The target is a ParB/Sulfiredoxin domain-containing protein from Archaea.

Target sequence: MWGDESVSLVPVEWLKAHEEVRVRGRDKLLEMTKKWGGFTKPLIVDKKTGSLLDGHHRHSVACLLNLNSVPAICVDYFSDESIIVETWPNSELEEISKKDVVDMSMSGELYPPKTSRHIFSYDIPPIFISLDALR

Starting nanobody sequence: QVQLVESGGGLVQAGGSLRLSCAASGRTGSISLMGWFRQAPGKEREFVAVVPVIINRTDYAHSVKGRFTISRDNAKNTVYLQMNSLKPEDTAVYYCAVDLLIGRDEYKDYWGQGTQVTVSS

Here is the predicted structure of the unmutated complex.
Amino acid sequence: MWGDESVSLVPVEWLKAHEEVRVRGRDKLLEMTKKWGGFTKPLIVDKKTGSLLDGHHRHSVACLLNLNSVPAICVDYFSDESIIVETWPNSELEEISKKDVVDMSMSGELYPPKTSRHIFSYDIPPIFISLDALR
Amino acid sequence: QVQLVESGGGLVQAGGSLRLSCAASGRTGSISLMGWFRQAPGKEREFVAVVPVIINRTDYAHSVKGRFTISRDNAKNTVYLQMNSLKPEDTAVYYCAVDLLIGRDEYKDYWGQGTQVTVSS
């Protein structure tokens, strides 16, 4: 079970996105993040590569705010068989593998929004990490 | 939708204590985080204290650590802020807020109307 002890601060510069964000959704999240003055959910990232598995909008908000770090759960993506990646319904891709996700994250290119979705065996814990702690 | 009602504010002398309450009602089953924020006249709203509903870890602004205590009653969907050793700089409108767990990239928050706390010297 993931708890707050599973969360660490990682450098924003280390993170590698594989999917575009939706601007309207990102802007709404930016507004909420400023209102709370912090992040209320951790990102999920592959510990070996920095590839984002969950939290592309939170990552984009961190970039817009020029933060140095974000709260993240770092997983061993390829070794953890309980982590499943699949395509969203109506995605242009028929199938997607963990290798495809990491390759895209390293390529400098991005999938369209809502291409991949990850299924984790544990719920993402609610947290609060202030923006001051992330600067 | 969720409604939040704060109570317990008022006028108190420096060094005194107040206890704020915030009751959540409506569709409360998805609340994942509850917190207190404050806004003094002419200042931006600032974080005071938060408590996750599922995880027993609280967090506080540096300015209130050791003086304020947040607690919750999950059965009543109520969060409390015990404020001790109050200082004039604690004077503000105190807001209760909740965050809902509705999806990993979906966020919905609700805010109360606020309760005034005035600390006289």
């Amino acid at each position: 079970m993931w708890g707050d002890e599973s969360v660490s601060l990682v450098p924003v510069e280390w993170l590698k996105a594989h999917e575009e964000v939706r601007v309207r959704g990102r802007d709404k999240l930016l507004e909420m993040t400023k209102k709370w003055g912090g992040f209320t959910k951790p990102l999920i990232v592959d510990k070996k590569t920095g590839s984002l598995l969950d939290g592309h909008h939170r990552h984009s908000v961190a970039c817009l705010l020029n933060l140095n770090s974000v709260p993240a759960i770092c997983v061993d993506y390829f070794s953890d068989e309980s982590i499943i990646v699949e395509t969203w319904p109506n995605s242009e891709l028929e199938e997607i593998s963990k290798k495809d996700v990491v390759d895209m994250s390293m390529s400098g290119e991005l999938y369209p929004p809502k291409t991949s979705r990850h299924i984790f065996s544990y719920d993402i814990p609610p947290i609060f990490i202030s923006l001051d702690a992330l600067r | 939708q969720v409604q939040l009602v704060e109570s317990g504010g008022g006028l108190v002398q420096a060094g005194g204590s107040l206890r704020l309450s915030c009751a959540a009602s409506g569709r409360t089953g998805s609340i994942s985080l509850m917190g207190w924020f404050r806004q003094a006249p002419g200042k931006e709203r600032e974080f005071v204290a938060v408590v996750p509903v599922i995880i027993n870890r609280t967090d506080y602004a540096h300015s209130v650590k050791g003086r304020f205590t947040i607690s919750r009653d999950n059965a009543k969907n109520t969060v409390y802020l015990q404020m001790n050793s109050l200082k004039p700089e604690d004077t503000a409108v105190y807001y209760c807020a909740v965050d809902l767990l509705i999806g990993r990239d979906e966020y919905k928050d609700y805010w109360g109307q606020g309760t005034q706390v005035t600390v006289s010297s």

All structures and binding changes described here come from computer predictions, not from measurements.

## Mutant 1

Problem: The binder's Tyr107, in CDR3, touches target Leu29, Met32 and Lys41 and hydrogen-bonds to target Arg58. What does Tyr107 to Phe do?

Solution: Predicted affinity rises, and this becomes the working design. Phe107 gives up the hydrogen bond and rests against target Lys28, Leu29 and Met32. This largely nonpolar helical patch probably suits a ring without a hydroxyl.

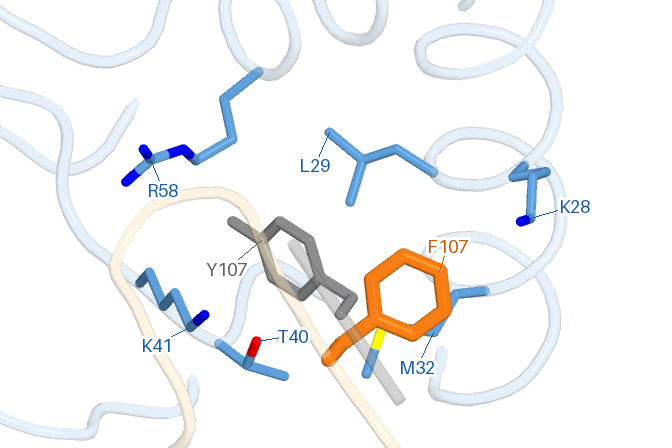
Tyr107 to Phe (old side chain gray, new orange), with target Lys28, Leu29, Met32, Lys41 and Arg58 in blue. Dashes in these pictures mark polar contacts in a single prediction; the text goes by what most predictions agree on, which may be fewer bonds.

## Mutant 2

Problem: In CDR1, Ser32 lies against target Pro126. How does Ser32 to Ile fare?

Solution: Predicted affinity falls sharply. Ile32 only grazes Pro126, and binder Gly103 loses its backbone hydrogen bond to target Lys41. The bulkier, branched side chain may disturb how the binder sits.

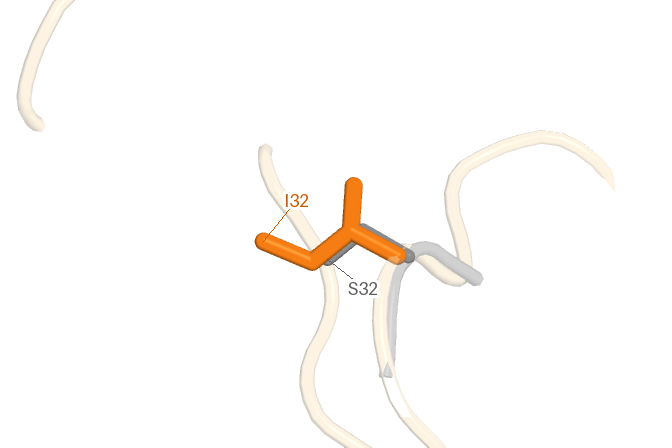
Ser32 to Ile, with the old binder laid onto the new pose.

## Mutant 3

Problem: In CDR2, Pro52 touches target Pro126 and Ile127, and Asp59 grazes target Phe128 and Ser130. In CDR3, Ala97 touches target Trp36, while Arg104 engages target Asp54, Arg58, His118, Phe120 and Ile124. What follows from combining Pro52 to Val, Asp59 to Val, Ala97 to Asn and Arg104 to Lys?

Solution: The predicted effect is strongly negative. The binder shifts: Val59 meets target Phe128, Val52 only brushes it, Asn97 hydrogen-bonds to target Lys35, and Lys104 finds no lasting partner. Lysine may be unable to reproduce arginine's network, but no mutation can be blamed alone.

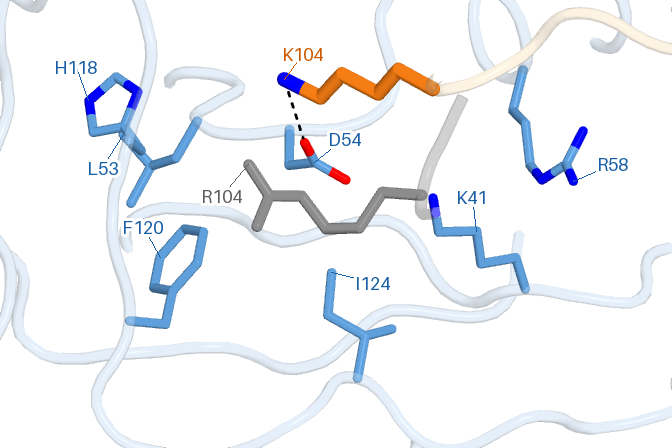
Arg104 to Lys, with target Asp54, Arg58, His118, Phe120 and Ile124.

## Mutant 4

Problem: Val98, in CDR3, makes only marginal contact with target Trp36. What happens with Val98 to Trp?

Solution: The mutation is expected to reduce affinity greatly. Contact with Trp36 remains marginal, so the interface contacts do not explain the loss.

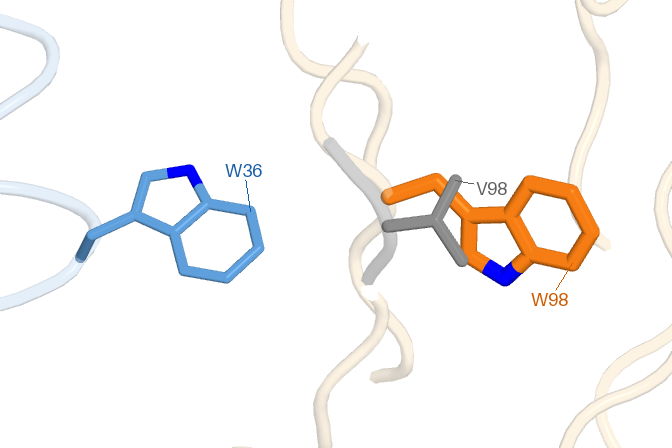
Val98 to Trp, beside target Trp36.

## Mutant 5

Problem: The backbone of Gly103, in CDR3, hydrogen-bonds to target Lys41. What is the effect of Gly103 to Asp?

Solution: Predicted affinity falls. Despite its complementary charge, Asp103 hardly reaches Lys41, and the hydrogen bond disappears. Glycine's flexibility may let the loop present its backbone here.

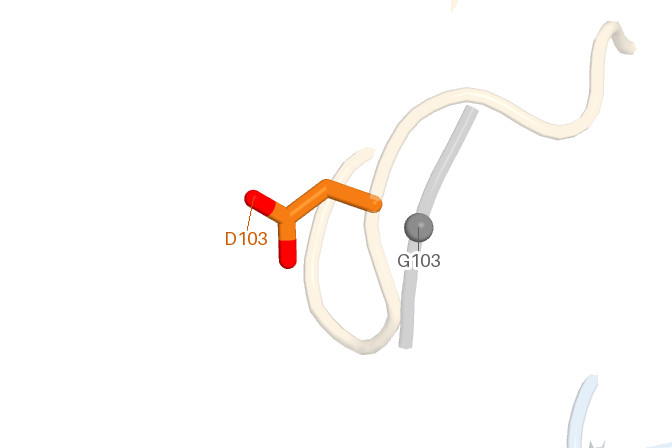
Gly103 to Asp in close-up.

## Mutant 6

Problem: Asp109, in CDR3, forms a salt bridge with target Lys35 and both touches and hydrogen-bonds to target Trp36. How does Asp109 to Gln compare?

Solution: Predicted affinity is essentially unchanged, and the working design keeps Asp109. Gln109 loses both polar links but lies against target Met32 and Trp36, while binder Asp99 gains a hydrogen bond to target Thr40. The gains may offset the losses.

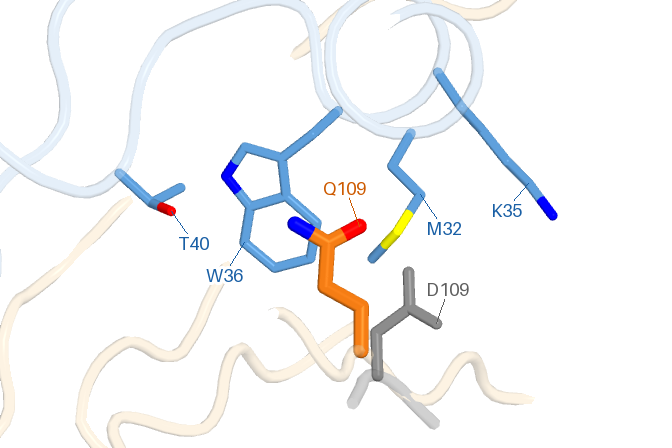
Asp109 to Gln, with target Met32, Lys35, Trp36 and Thr40.

## Mutant 7

Problem: Arg57, in CDR2, makes a salt bridge with target Asp4. What does Arg57 to Glu do?

Solution: The predicted effect is large and negative. Glu57 stays beside Asp4, putting two negative charges together. Replacing attraction with repulsion is the likely cause.

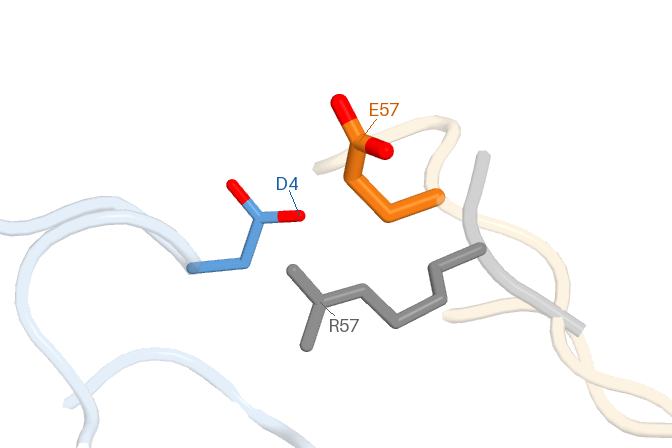
Arg57 to Glu, beside target Asp4.

## Mutant 8

Problem: Asp105, in CDR3, forms a salt bridge with target Arg58 but also lies near the like charge of target Asp54. How does Asp105 to Tyr fare?

Solution: Predicted affinity falls steeply. Tyr105 merely brushes Asp54, and the salt bridge is gone. Pairing with Arg58 apparently outweighs any repulsion from its acidic neighbor.

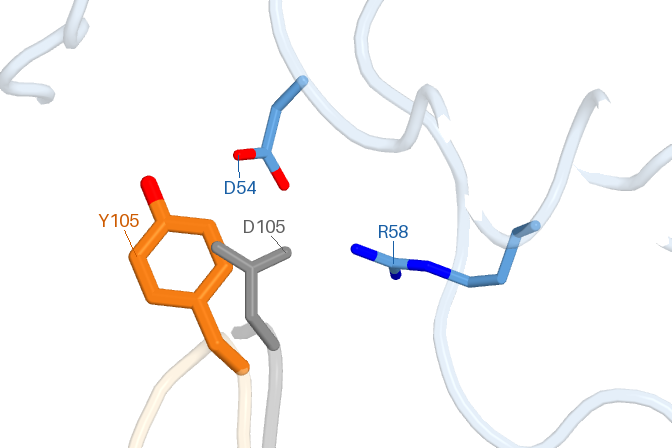
Asp105 to Tyr, with target Asp54 and Arg58.

## Mutant 9

Problem: The binder's Phe107 covers target Lys28, Leu29 and Met32. What comes of Phe107 to Asn?

Solution: This mutation is expected to reduce affinity. Asn107 still touches Leu29 and Met32, though no longer Lys28. A small polar amide is probably a poorer partner for these hydrophobic surfaces.

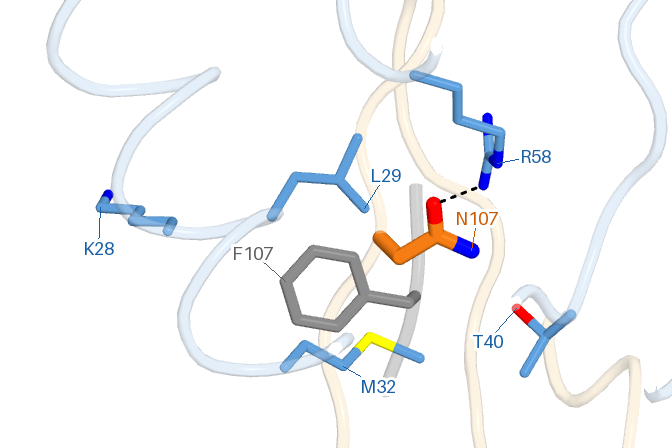
Phe107 to Asn, with target Lys28, Leu29 and Met32.

## Mutant 10

Problem: Asp99, in CDR3, sits against target Trp36. What happens with Asp99 to Leu?

Solution: Predicted affinity rises sharply, and Leu99 joins Phe107 in the working design. The leucine nestles among target Met32, Trp36 and Thr40. It likely adds hydrophobic packing while avoiding the cost of burying a charge. The gain comes even though binder Arg104 loses contacts with target Asp54 and Arg58.

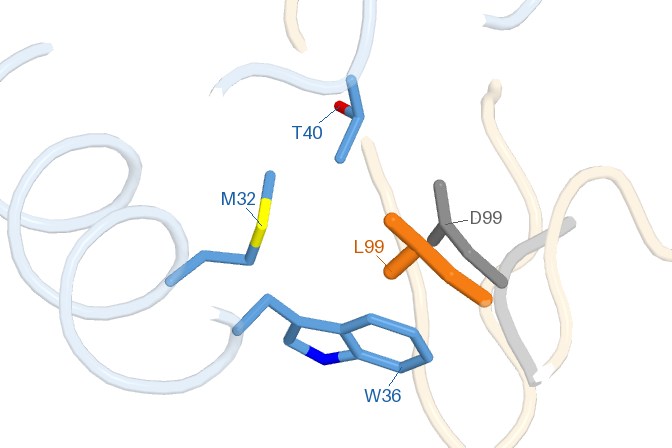
Asp99 to Leu, with target Met32, Trp36 and Thr40.

## Mutant 11

Problem: The binder's Pro52 rests on target Pro126 and Ile127. What is the effect of Pro52 to Gly?

Solution: The mutation is expected to reduce affinity substantially. Gly52 has no persistent contact, and nearby binder Val50 parts from target Trp36. Removing the side chain probably leaves a gap and loosens CDR2.

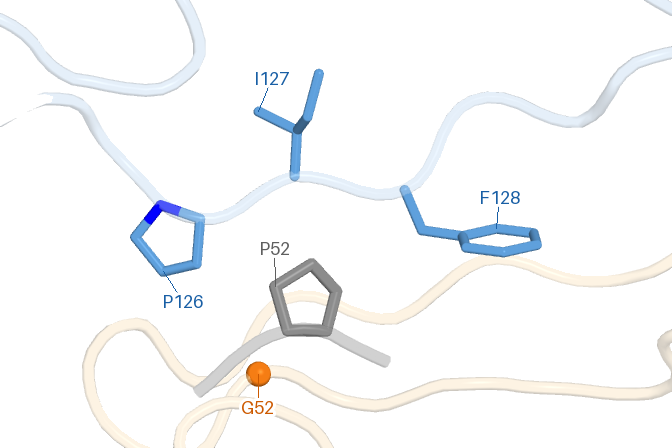
Pro52 to Gly, with target Pro126, Ile127 and Phe128.

## Mutant 12

Problem: Binder Asp59 now touches target Phe128 and hydrogen-bonds to target Ser130. In CDR3, Val98 grazes target Trp36, Gly103 and Arg104 make backbone hydrogen bonds to target Lys41, and Arg104 also touches target Trp88. What do Asp59 to Gly, Val98 to Pro, Gly103 to Ser and Arg104 to Ser do together?

Solution: Predicted affinity falls a long way. No reliable binding arrangement emerges, so new contacts cannot be assigned. Proline might distort the base of CDR3, but the individual effects are unresolved.

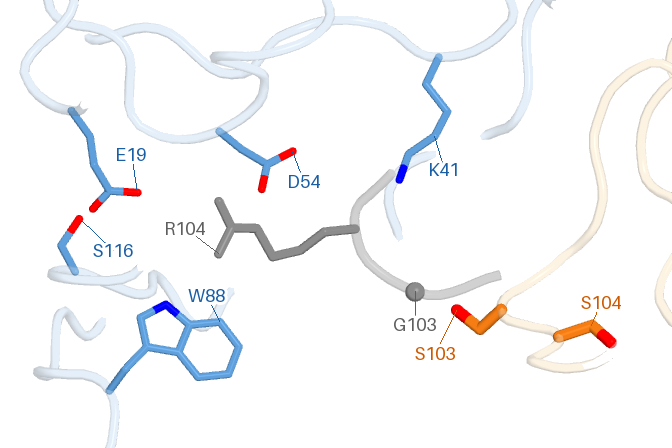
Arg104 to Ser and Gly103 to Ser, laid onto the earlier design's pose, with target Lys41, Asp54 and Trp88.

## Mutant 13

Problem: Binder Ser32 touches target Pro126, and binder Pro52 touches target Pro126 and Ile127. Binder Arg57 pairs with target Asp4 and contacts target Ile129, while Leu100 in CDR3 has no lasting partner. What do Ser32 to Asp, Pro52 to Val, Arg57 to Lys and Leu100 to Phe do together?

Solution: The set is expected to enhance affinity, and all four mutations enter the working design. Val52 spans target Pro126, Ile127 and Phe128, and Lys57 preserves the salt bridge. Asp32 only grazes Pro126, and Phe100 makes no consistent contact. Binder Arg104 also regains target Asp54 and Arg58. Valine's wider packing may help, but it is not tested alone, and it lacked that packing in mutant 3.

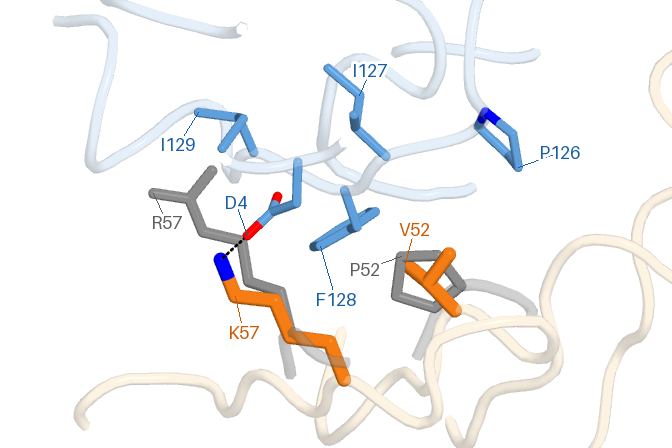
Arg57 to Lys and Pro52 to Val, with target Asp4 and Pro126 through Ile129.

## Mutant 14

Problem: Binder Phe107 still lies against target Lys28, Leu29 and Met32. How does Phe107 to Met compare?

Solution: The predicted effect is about neutral, so Phe107 stays. Met107 touches target Met32 and Thr40. Taken with the tyrosine and asparagine results, this suggests that nonpolar character matters more here than a ring.

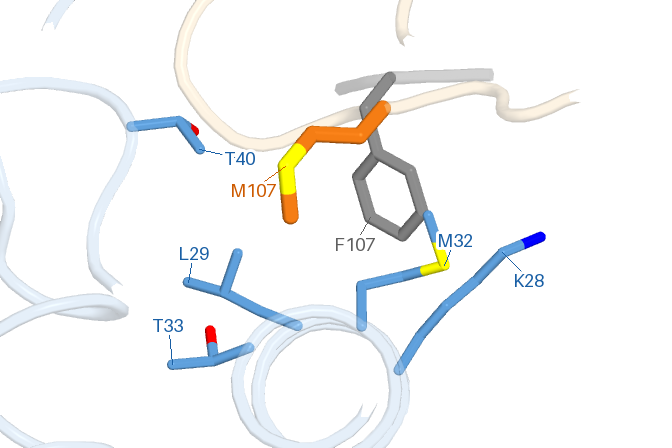
Phe107 to Met, with target Lys28, Leu29, Met32 and Thr40.

## Mutant 15

Problem: Leu33 in CDR1 touches target Trp36, Thr40 and Phe128, and Ile55 in CDR2 touches target Asp4. In CDR3, Leu101 meets target Thr40, Lys41 and Pro126, while Asp109 bonds with target Lys35 and Trp36. What follows from Leu33 to Tyr, Ile55 to Trp, Leu101 to Asp and Asp109 to Pro?

Solution: The predicted effect is strongly negative, despite new polar links. Tyr33 and Trp55 hydrogen-bond to the target backbone, and Asp101 forms a salt bridge with Lys41. However, Leu101's packing is lost, and Pro109 touches only target Met32. The new bonds may not repay these losses, though the cause cannot be pinned on one mutation.

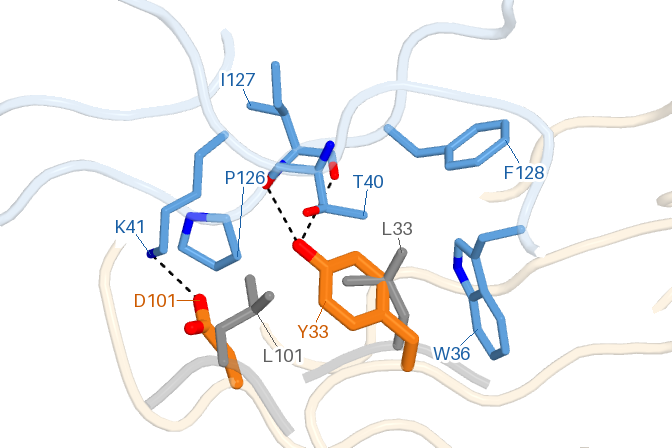
Leu33 to Tyr and Leu101 to Asp, with target Trp36, Thr40, Lys41 and Pro126 through Phe128.

## Mutant 16

Problem: Binder Asp59 now only skims target Phe128 and Ser130. What does Asp59 to Glu do?

Solution: Predicted affinity holds roughly steady, and Asp59 is retained. The longer Glu59 reaches Phe128, but that contact seems to add little.

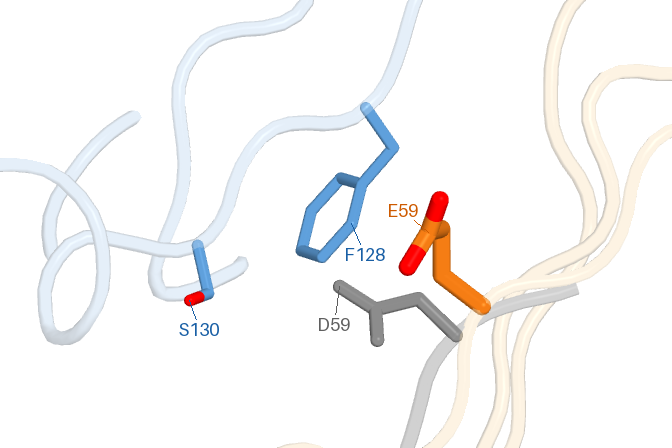
Asp59 to Glu, with target Phe128 and Ser130.

## What the predictions favor

The best design is mutant 13, with a confidently modelled interface and predicted affinity far above that of the starting nanobody. It carries Ser32 to Asp, Pro52 to Val, Arg57 to Lys, Asp99 to Leu, Leu100 to Phe and Tyr107 to Phe.

Final sequence: QVQLVESGGGLVQAGGSLRLSCAASGRTGSIDLMGWFRQAPGKEREFVAVVVVIINKTDYAHSVKGRFTISRDNAKNTVYLQMNSLKPEDTAVYYCAVLFLIGRDEFKDYWGQGTQVTVSS

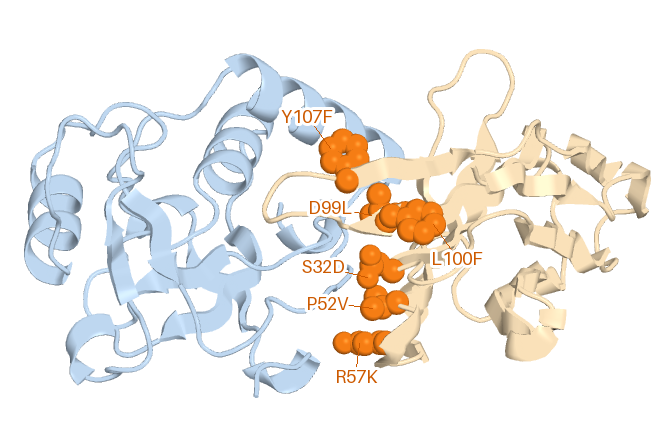
The final complex, with the target pale blue, the binder pale orange and the mutated side chains as orange spheres.

The predictions favor nonpolar side chains against the target helix bearing Leu29, Met32 and Trp36: leucine at binder position 99, and phenylalanine or methionine at 107. Binder Leu33, Phe37, Val50 and Trp111 help surround Trp36. The target loop from Pro126 to Phe128 suits a compact nonpolar residue at binder position 52, either proline or, in the final combination, valine.

Around this core, the predictions favor a binder with a positive charge at 57 for target Asp4, aspartate at 105 for target Arg58, and glycine at 103 for a backbone bond to target Lys41. Binder Arg104 makes extensive contacts, although it is never mutated alone. Glutamate at 59 and glutamine at 109 are tolerated.

The binder changes predicted to weaken binding, and so best avoided, are a charge reversal at 57, glycine at 52, aspartate at 99 or 103, a polar group at 107, and the bulkier Ile32, Trp98 and Tyr105.